Client: This site on a peptidase inhibitor mixes bulky aromatic side chains, charged groups and strands with polar backbones. How can a small binder cover the greasy parts while satisfying polar groups that would otherwise face water?

The target sequence is: MTITRKLAVLATGAVMTGGLLAGTAGAAEAAPSAASDCPSGWFCVWSGKNYTGRMQKVAGNNADLTQFVVFQGFKSWYNHGASCDYRWYDQTNYRGNTAVLKRGAKGTGDRVWFQKSNKWVNC

The starting minibinder, 66 residues long, is: NYLKIEIEHNDDGDDDPDDGTPTITIRVEYFEGPRVSRFKFIFPDDGTSGEDLLKVVFDFLKQLLQ

Predicted structure:
Amino acid sequence: MTITRKLAVLATGAVMTGGLLAGTAGAAEAAPSAASDCPSGWFCVWSGKNYTGRMQKVAGNNADLTQFVVFQGFKSWYNHGASCDYRWYDQTNYRGNTAVLKRGAKGTGDRVWFQKSNKWVNC
Amino acid sequence: NYLKIEIEHNDDGDDDPDDGTPTITIRVEYFEGPRVSRFKFIFPDDGTSGEDLLKVVFDFLKQLLQ
């Protein structure tokens, strides 16, 4: 058991603007990403570790996630769904190896992951 | 080669979650010499057993251990 002090203020002189969703017209460098950039109701993946890099997201079931490039190569993920768990598959059309990621769960790591279809479950 | 798993309860709710919700963190270190890969999984502490959480972690890791 570890009670960990939260100390995360890293402002290294870069001014950041939000992601692509707002249509922001700026030349500023992108802000550092956080898991909270994933909107409530969505499952999100990031190309980088620790919720950084390019983000893509889904809110429904998808028989074919191969149309989403980040879902084919991500290092972090967050189930920010409103009430459901997220089930991924390693093949299209809900086939192959599969696992369930609970609502509110998130993960990050040094290796690249992929998903080719998904369903929301345990709603 | 080795697989190290650490389970950590964050019961004060101040760590990563914005709303102060308690979490269970599972850290994985996989040594495949000389390469080390590290993973971190953060789950809400909602009463799910450690065994069930570990199953989720292992199912997620299966892509890397094939």

Consultant: At the start, its third strand pairs with the backbone of target Lys106, Thr108 and Asp110, while its helix lies against target Trp77, Trp88 and Trp113. All structures and outcomes here are computed predictions, untested by experiment.

Client: What does the binder mutation D46L do?

Consultant: Predicted binding is about the same. Binder Asp46, in a loop, forms a salt bridge with target Lys102, whereas leucine finds no lasting partner and the binder repositions. That bridge seems dispensable. The start remains the running best.

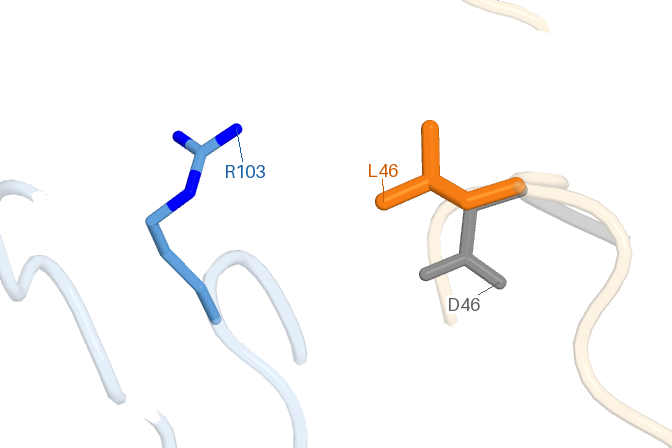
D46L near target Arg103, with the old binder overlaid on the new pose, the old side chain gray, the new one orange and target residues blue. The close-ups each come from a single predicted structure, whose polar contacts are dashed; the text follows the consensus of the predictions, so the two can differ.

Client: And R38S with F39Y, in the third strand?

Consultant: This mutant is predicted to bind much like the start, which we keep. Serine preserves the backbone hydrogen bonds to target Asp110, which need no particular side chain. Tyrosine still meets target Gly109 and Trp113 in an adjusted pose, but leaves Arg111.

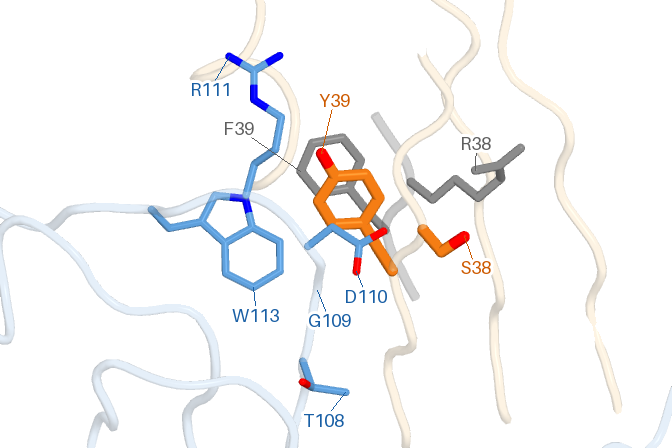
R38S and F39Y beside target Thr108, Gly109, Asp110, Arg111 and Trp113.

Client: What about D15R with R38Y?

Consultant: It is predicted to bind better and becomes the running best. Binder loop position 15 has no stable contact before or after, and Tyr38 keeps the same backbone bonds to target Asp110. The binder resettles, and its Asp18 gains a hydrogen bond to target Tyr78. Contacts at the mutated positions don't explain the gain, and neither mutation can be credited alone.

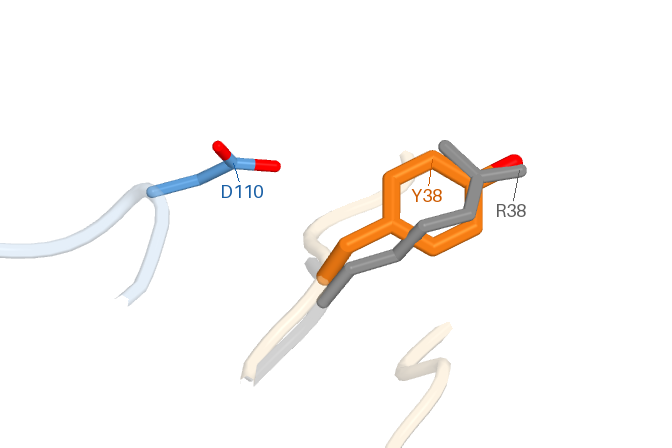
R38Y beside target Asp110.

Client: Suppose we add Y30D and F39W.

Consultant: Predicted binding gets worse, so both are dropped. In the second strand, Asp30 loses tyrosine's glancing contact with target Arg111, and binder Arg35 also stops resting against that residue. Binder Trp39 keeps phenylalanine's partners. The larger ring may fit poorly, or aspartate may weaken the binder's sheet.

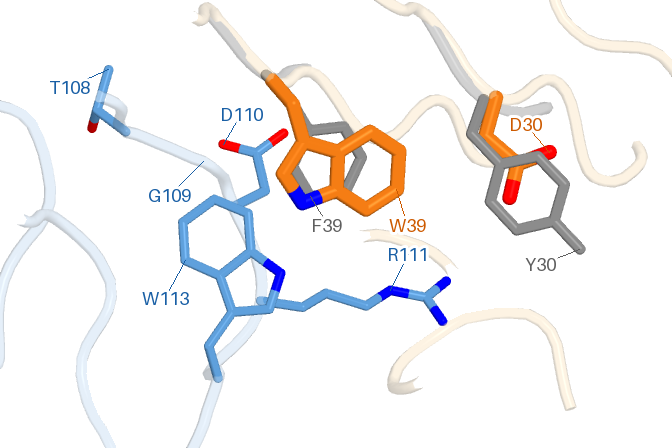
Y30D and F39W with target Thr108, Gly109, Asp110, Arg111 and Trp113.

Client: How does D59P fare, in the helix?

Consultant: Better binding is predicted, and the mutation joins the running best. Aspartate touches only target Ala99. Proline also reaches target Trp88 and Thr98, with a backbone hydrogen bond to Asn97. Binder Gln63 now meets target Trp88 too, and binder Asp46 leans on target Lys102. Proline often disrupts helices, but its nonpolar ring probably suits this aromatic neighbourhood more than a carboxylate does.

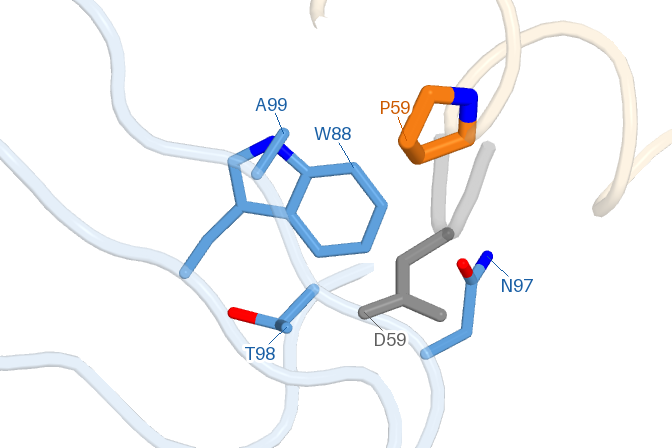
D59P with target Trp88, Asn97, Thr98 and Ala99.

Client: And R35N with K40P, in the third strand?

Consultant: The pair is predicted to bind worse and is set aside. Asn35 removes a like-charge encounter with target Arg111, but also the packing against it, and binder Ser37 loses its packing there too. Pro40 retains lysine's contacts with target Thr108, including backbone bonding. Proline lacks an amide hydrogen and may strain the strand, though either mutation could be responsible.

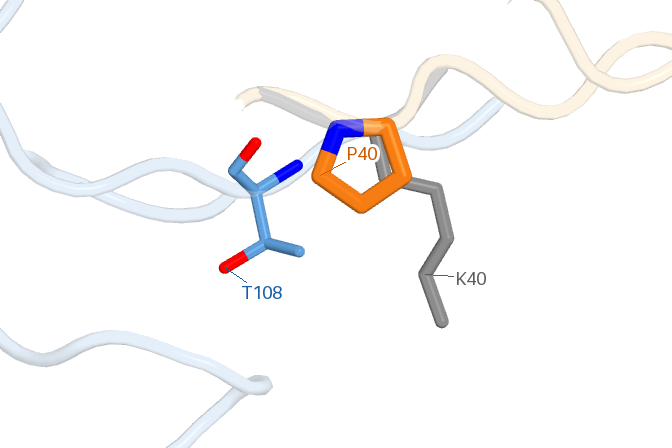
K40P beside target Thr108.

Client: What happens with F39V and F41L?

Consultant: Modelled binding is worse, so both phenylalanines stay. Val39 keeps target Trp113 but loses Gly109 and Arg111, while Leu41 keeps target Trp77 but loses Trp113. The binder moves, suggesting that these smaller side chains together cannot fill the space between its strand and the tryptophans.

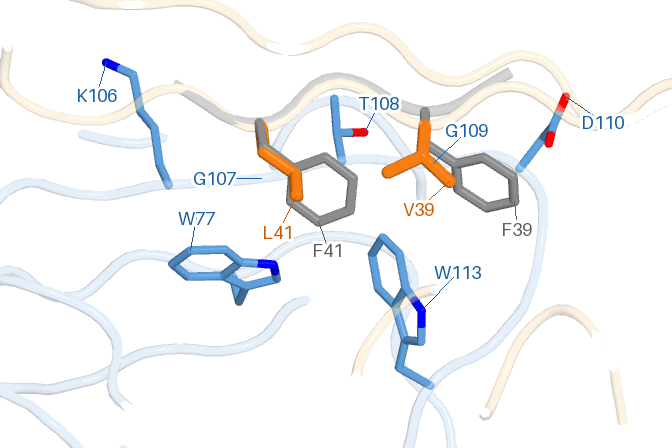
F39V and F41L with target residues including Trp77, Gly109 and Trp113.

Client: What about E8Q?

Consultant: The prediction is essentially unchanged, as is the running best. Neither side chain at this first-strand position holds on to the target. Binder Gln63 slips off target Trp88 at no evident cost.

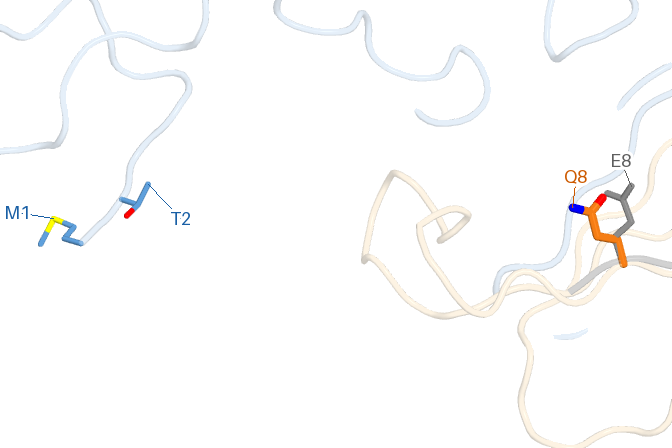
E8Q with target Met1 and Thr2.

Client: And S37D with P44Y?

Consultant: They leave predicted binding level and aren't kept. Asp37 turns serine's hydrogen bond with target Arg111 into a salt bridge, but sits near the negative target Asp110, so attraction and repulsion may cancel. Further along the strand, Tyr44 trades target Ala105 for Arg103 and Gly104.

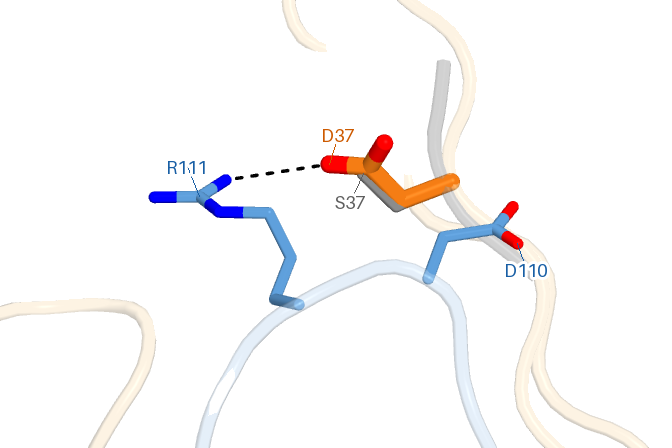
S37D beside target Asp110 and Arg111.

Client: How about D12E with Q63R?

Consultant: No real difference in binding is expected, so the running best stands. Loop residue Glu12 loses aspartate's faint contacts near the target's N-terminus. In the helix, Arg63 still touches target Phe114, but gives up glutamine's hydrogen bond to that backbone and its contacts with target Trp88 and Trp113. The contacts don't explain why this costs so little.

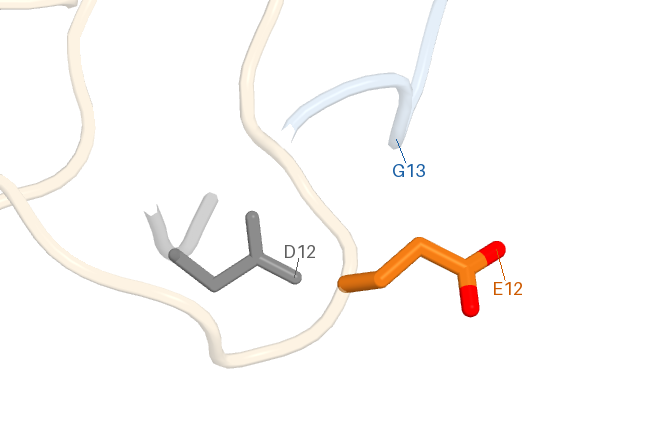
D12E near target Gly13, with the old binder overlaid on the new pose.

Client: What does F60V do?

Consultant: This mutant is predicted to bind worse, and Phe60 stays. From the helix, its ring spans target Trp77, Trp88, Leu101 and Trp113. Valine reaches only Trp88 and Trp113, and loses the backbone hydrogen bond to the latter. As the binder shifts, its Phe39 also leaves target Trp113. Valine is probably too short for this hydrophobic patch, and its branched shape suits helices poorly.

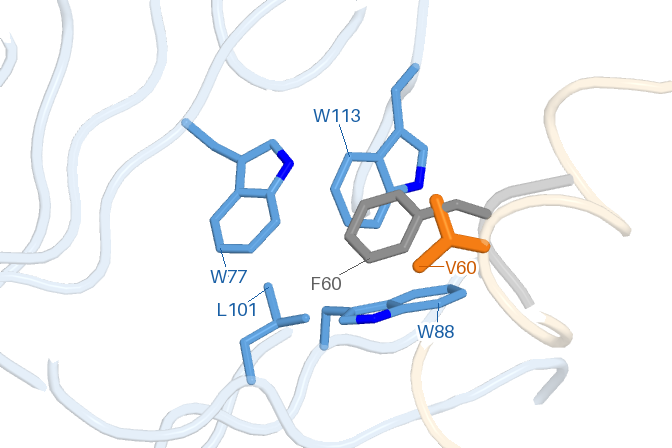
F60V among target Trp77, Trp88, Leu101 and Trp113.

Client: And G50E with L64A, both in the helix?

Consultant: Predicted binding is better, and both enter the running best. Where glycine has no contact, Glu50 lies against target Arg5 and forms a salt bridge. Ala64 keeps leucine's contact with target Arg111 and adds a backbone hydrogen bond to it. In the rearranged complex, binder Leu3 and Ile5 pair with the backbone of target Thr2 and Thr4, and Ile5 touches target Met1. This first-strand pairing may underlie the gain, but the mutations' shares can't be separated.

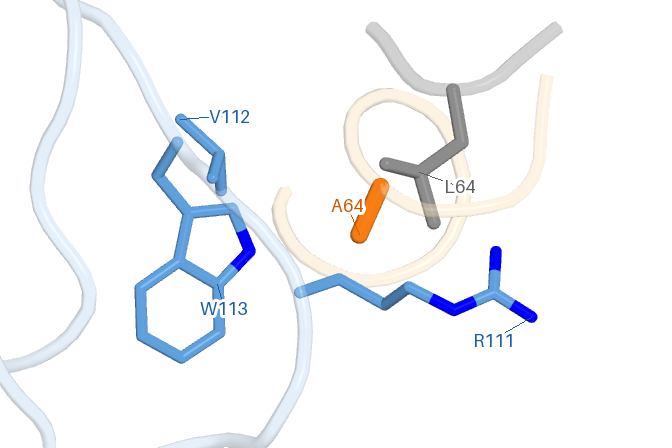
L64A beside target Arg111, Val112 and Trp113.

Client: What about I7Y with I42K?

Consultant: Binding is predicted to stay comparable, and neither is carried forward. Binder Ile7 pairs with the backbone of target Thr4 and Lys6, whereas tyrosine only grazes Lys6, and neighbouring backbone bonds are lost too. Lys42 keeps the backbone bond to target Lys106 without isoleucine's packing. Apparently the first-strand pairing needn't be complete.

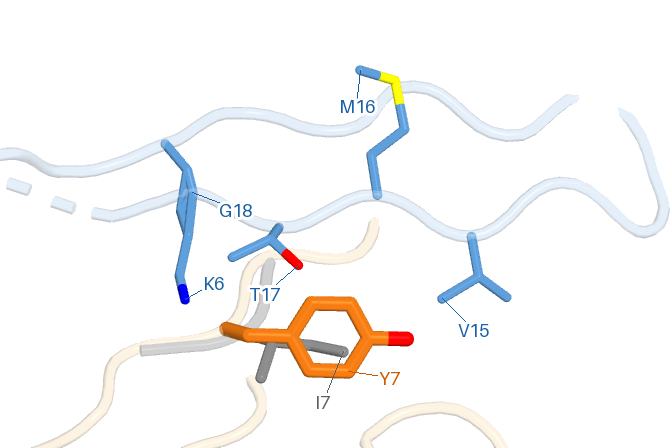
I7Y with target Lys6 and Val15 through Gly18, the old binder overlaid on the new pose.

Client: And I5F with F41H?

Consultant: Here the prediction is for worse binding, so neither is kept. Phe5 merely brushes target Met1 and Thr2, losing isoleucine's backbone bonds to Thr2 and Thr4. His41 keeps target Trp113 but loses Trp77. A smaller, more polar ring plausibly covers the tryptophans less well, although the first-strand change may also contribute.

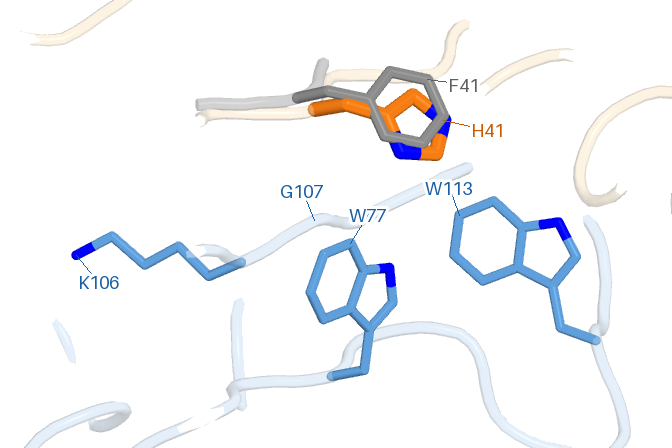
F41H with target Trp77, Lys106, Gly107 and Trp113.

Client: How does E50D compare?

Consultant: It roughly ties with the running best in predicted binding, so Glu50 stays. The shorter aspartate loses both the packing and the salt bridge with target Arg5. That suggests the bridge isn't what sustains the gain from G50E with L64A.

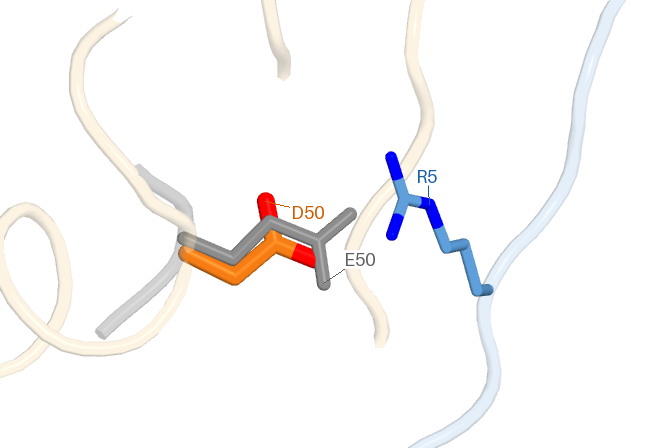
E50D near target Arg5.

Client: What about H9Y with F60L?

Consultant: Expected binding hardly moves, and the running best is retained. Tyr9 keeps histidine's backbone bonds to target Lys6 and Ala8 and adds contact with Arg5. Leu60 loses target Leu101 but holds Trp77, Trp88 and Trp113, along with the backbone bond. Leucine seems to offer reach that valine lacks, though Tyr9 could be masking a cost.

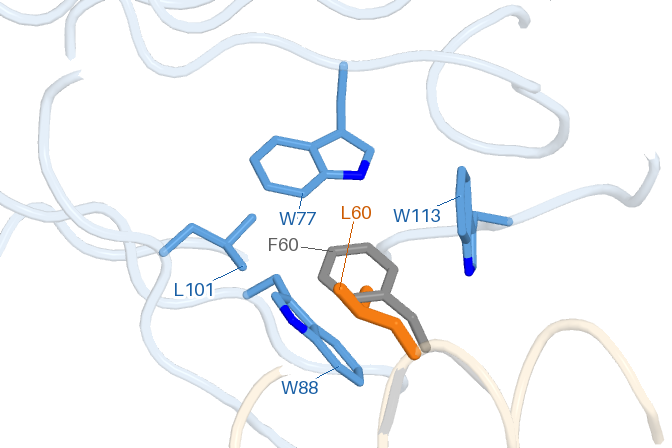
F60L among target Trp77, Trp88, Leu101 and Trp113.

Client: Which design comes out best overall?

Consultant: The one carrying D15R, R38Y, G50E, D59P and L64A. It is predicted to bind far better than the start, with a confidently modelled interface.

Its sequence is: NYLKIEIEHNDDGDRDPDDGTPTITIRVEYFEGPRVSYFKFIFPDDGTSEEDLLKVVFPFLKQALQ

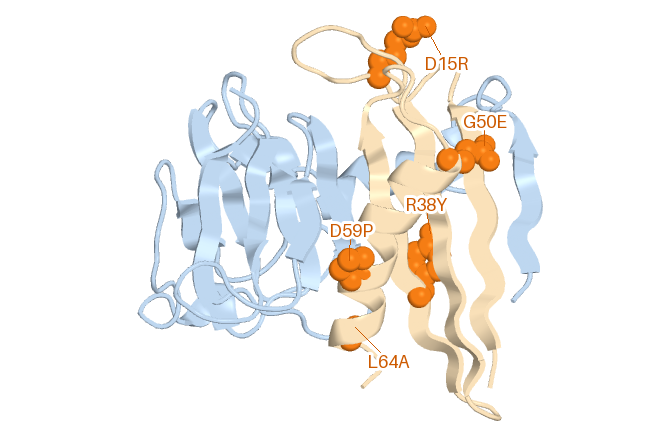
The whole final complex, with the target pale blue, the binder pale orange and side chains that differ from the start as orange spheres.

Client: So what does this target want from a binder?

Consultant: The predictions favor paired strands around a hydrophobic centre. The binder's third strand bonds to the backbone of target Lys106, Thr108 and Asp110, with latitude in the side chains at binder positions 38 and 42. Its first strand follows target Thr2 through Ala8, tolerating some loosening.

At the centre, they favor binder Phe39 and Phe41 against the target's tryptophans, with tyrosine apparently acceptable at 39. Position 60 calls for a large hydrophobic residue, phenylalanine or perhaps leucine, and 59 for proline over aspartate. Keep binder Arg15 with Tyr38, and Glu50 with Ala64, since their gains come as pairs.

Avoid valine at 60. Judging from paired mutations, be wary of smaller or more polar residues at 39 and 41, and of proline at 40 or aspartate at 30 within the strands. The salt bridges to target Lys102 and Arg5 appear individually expendable, so the predictions favor covering the tryptophans first.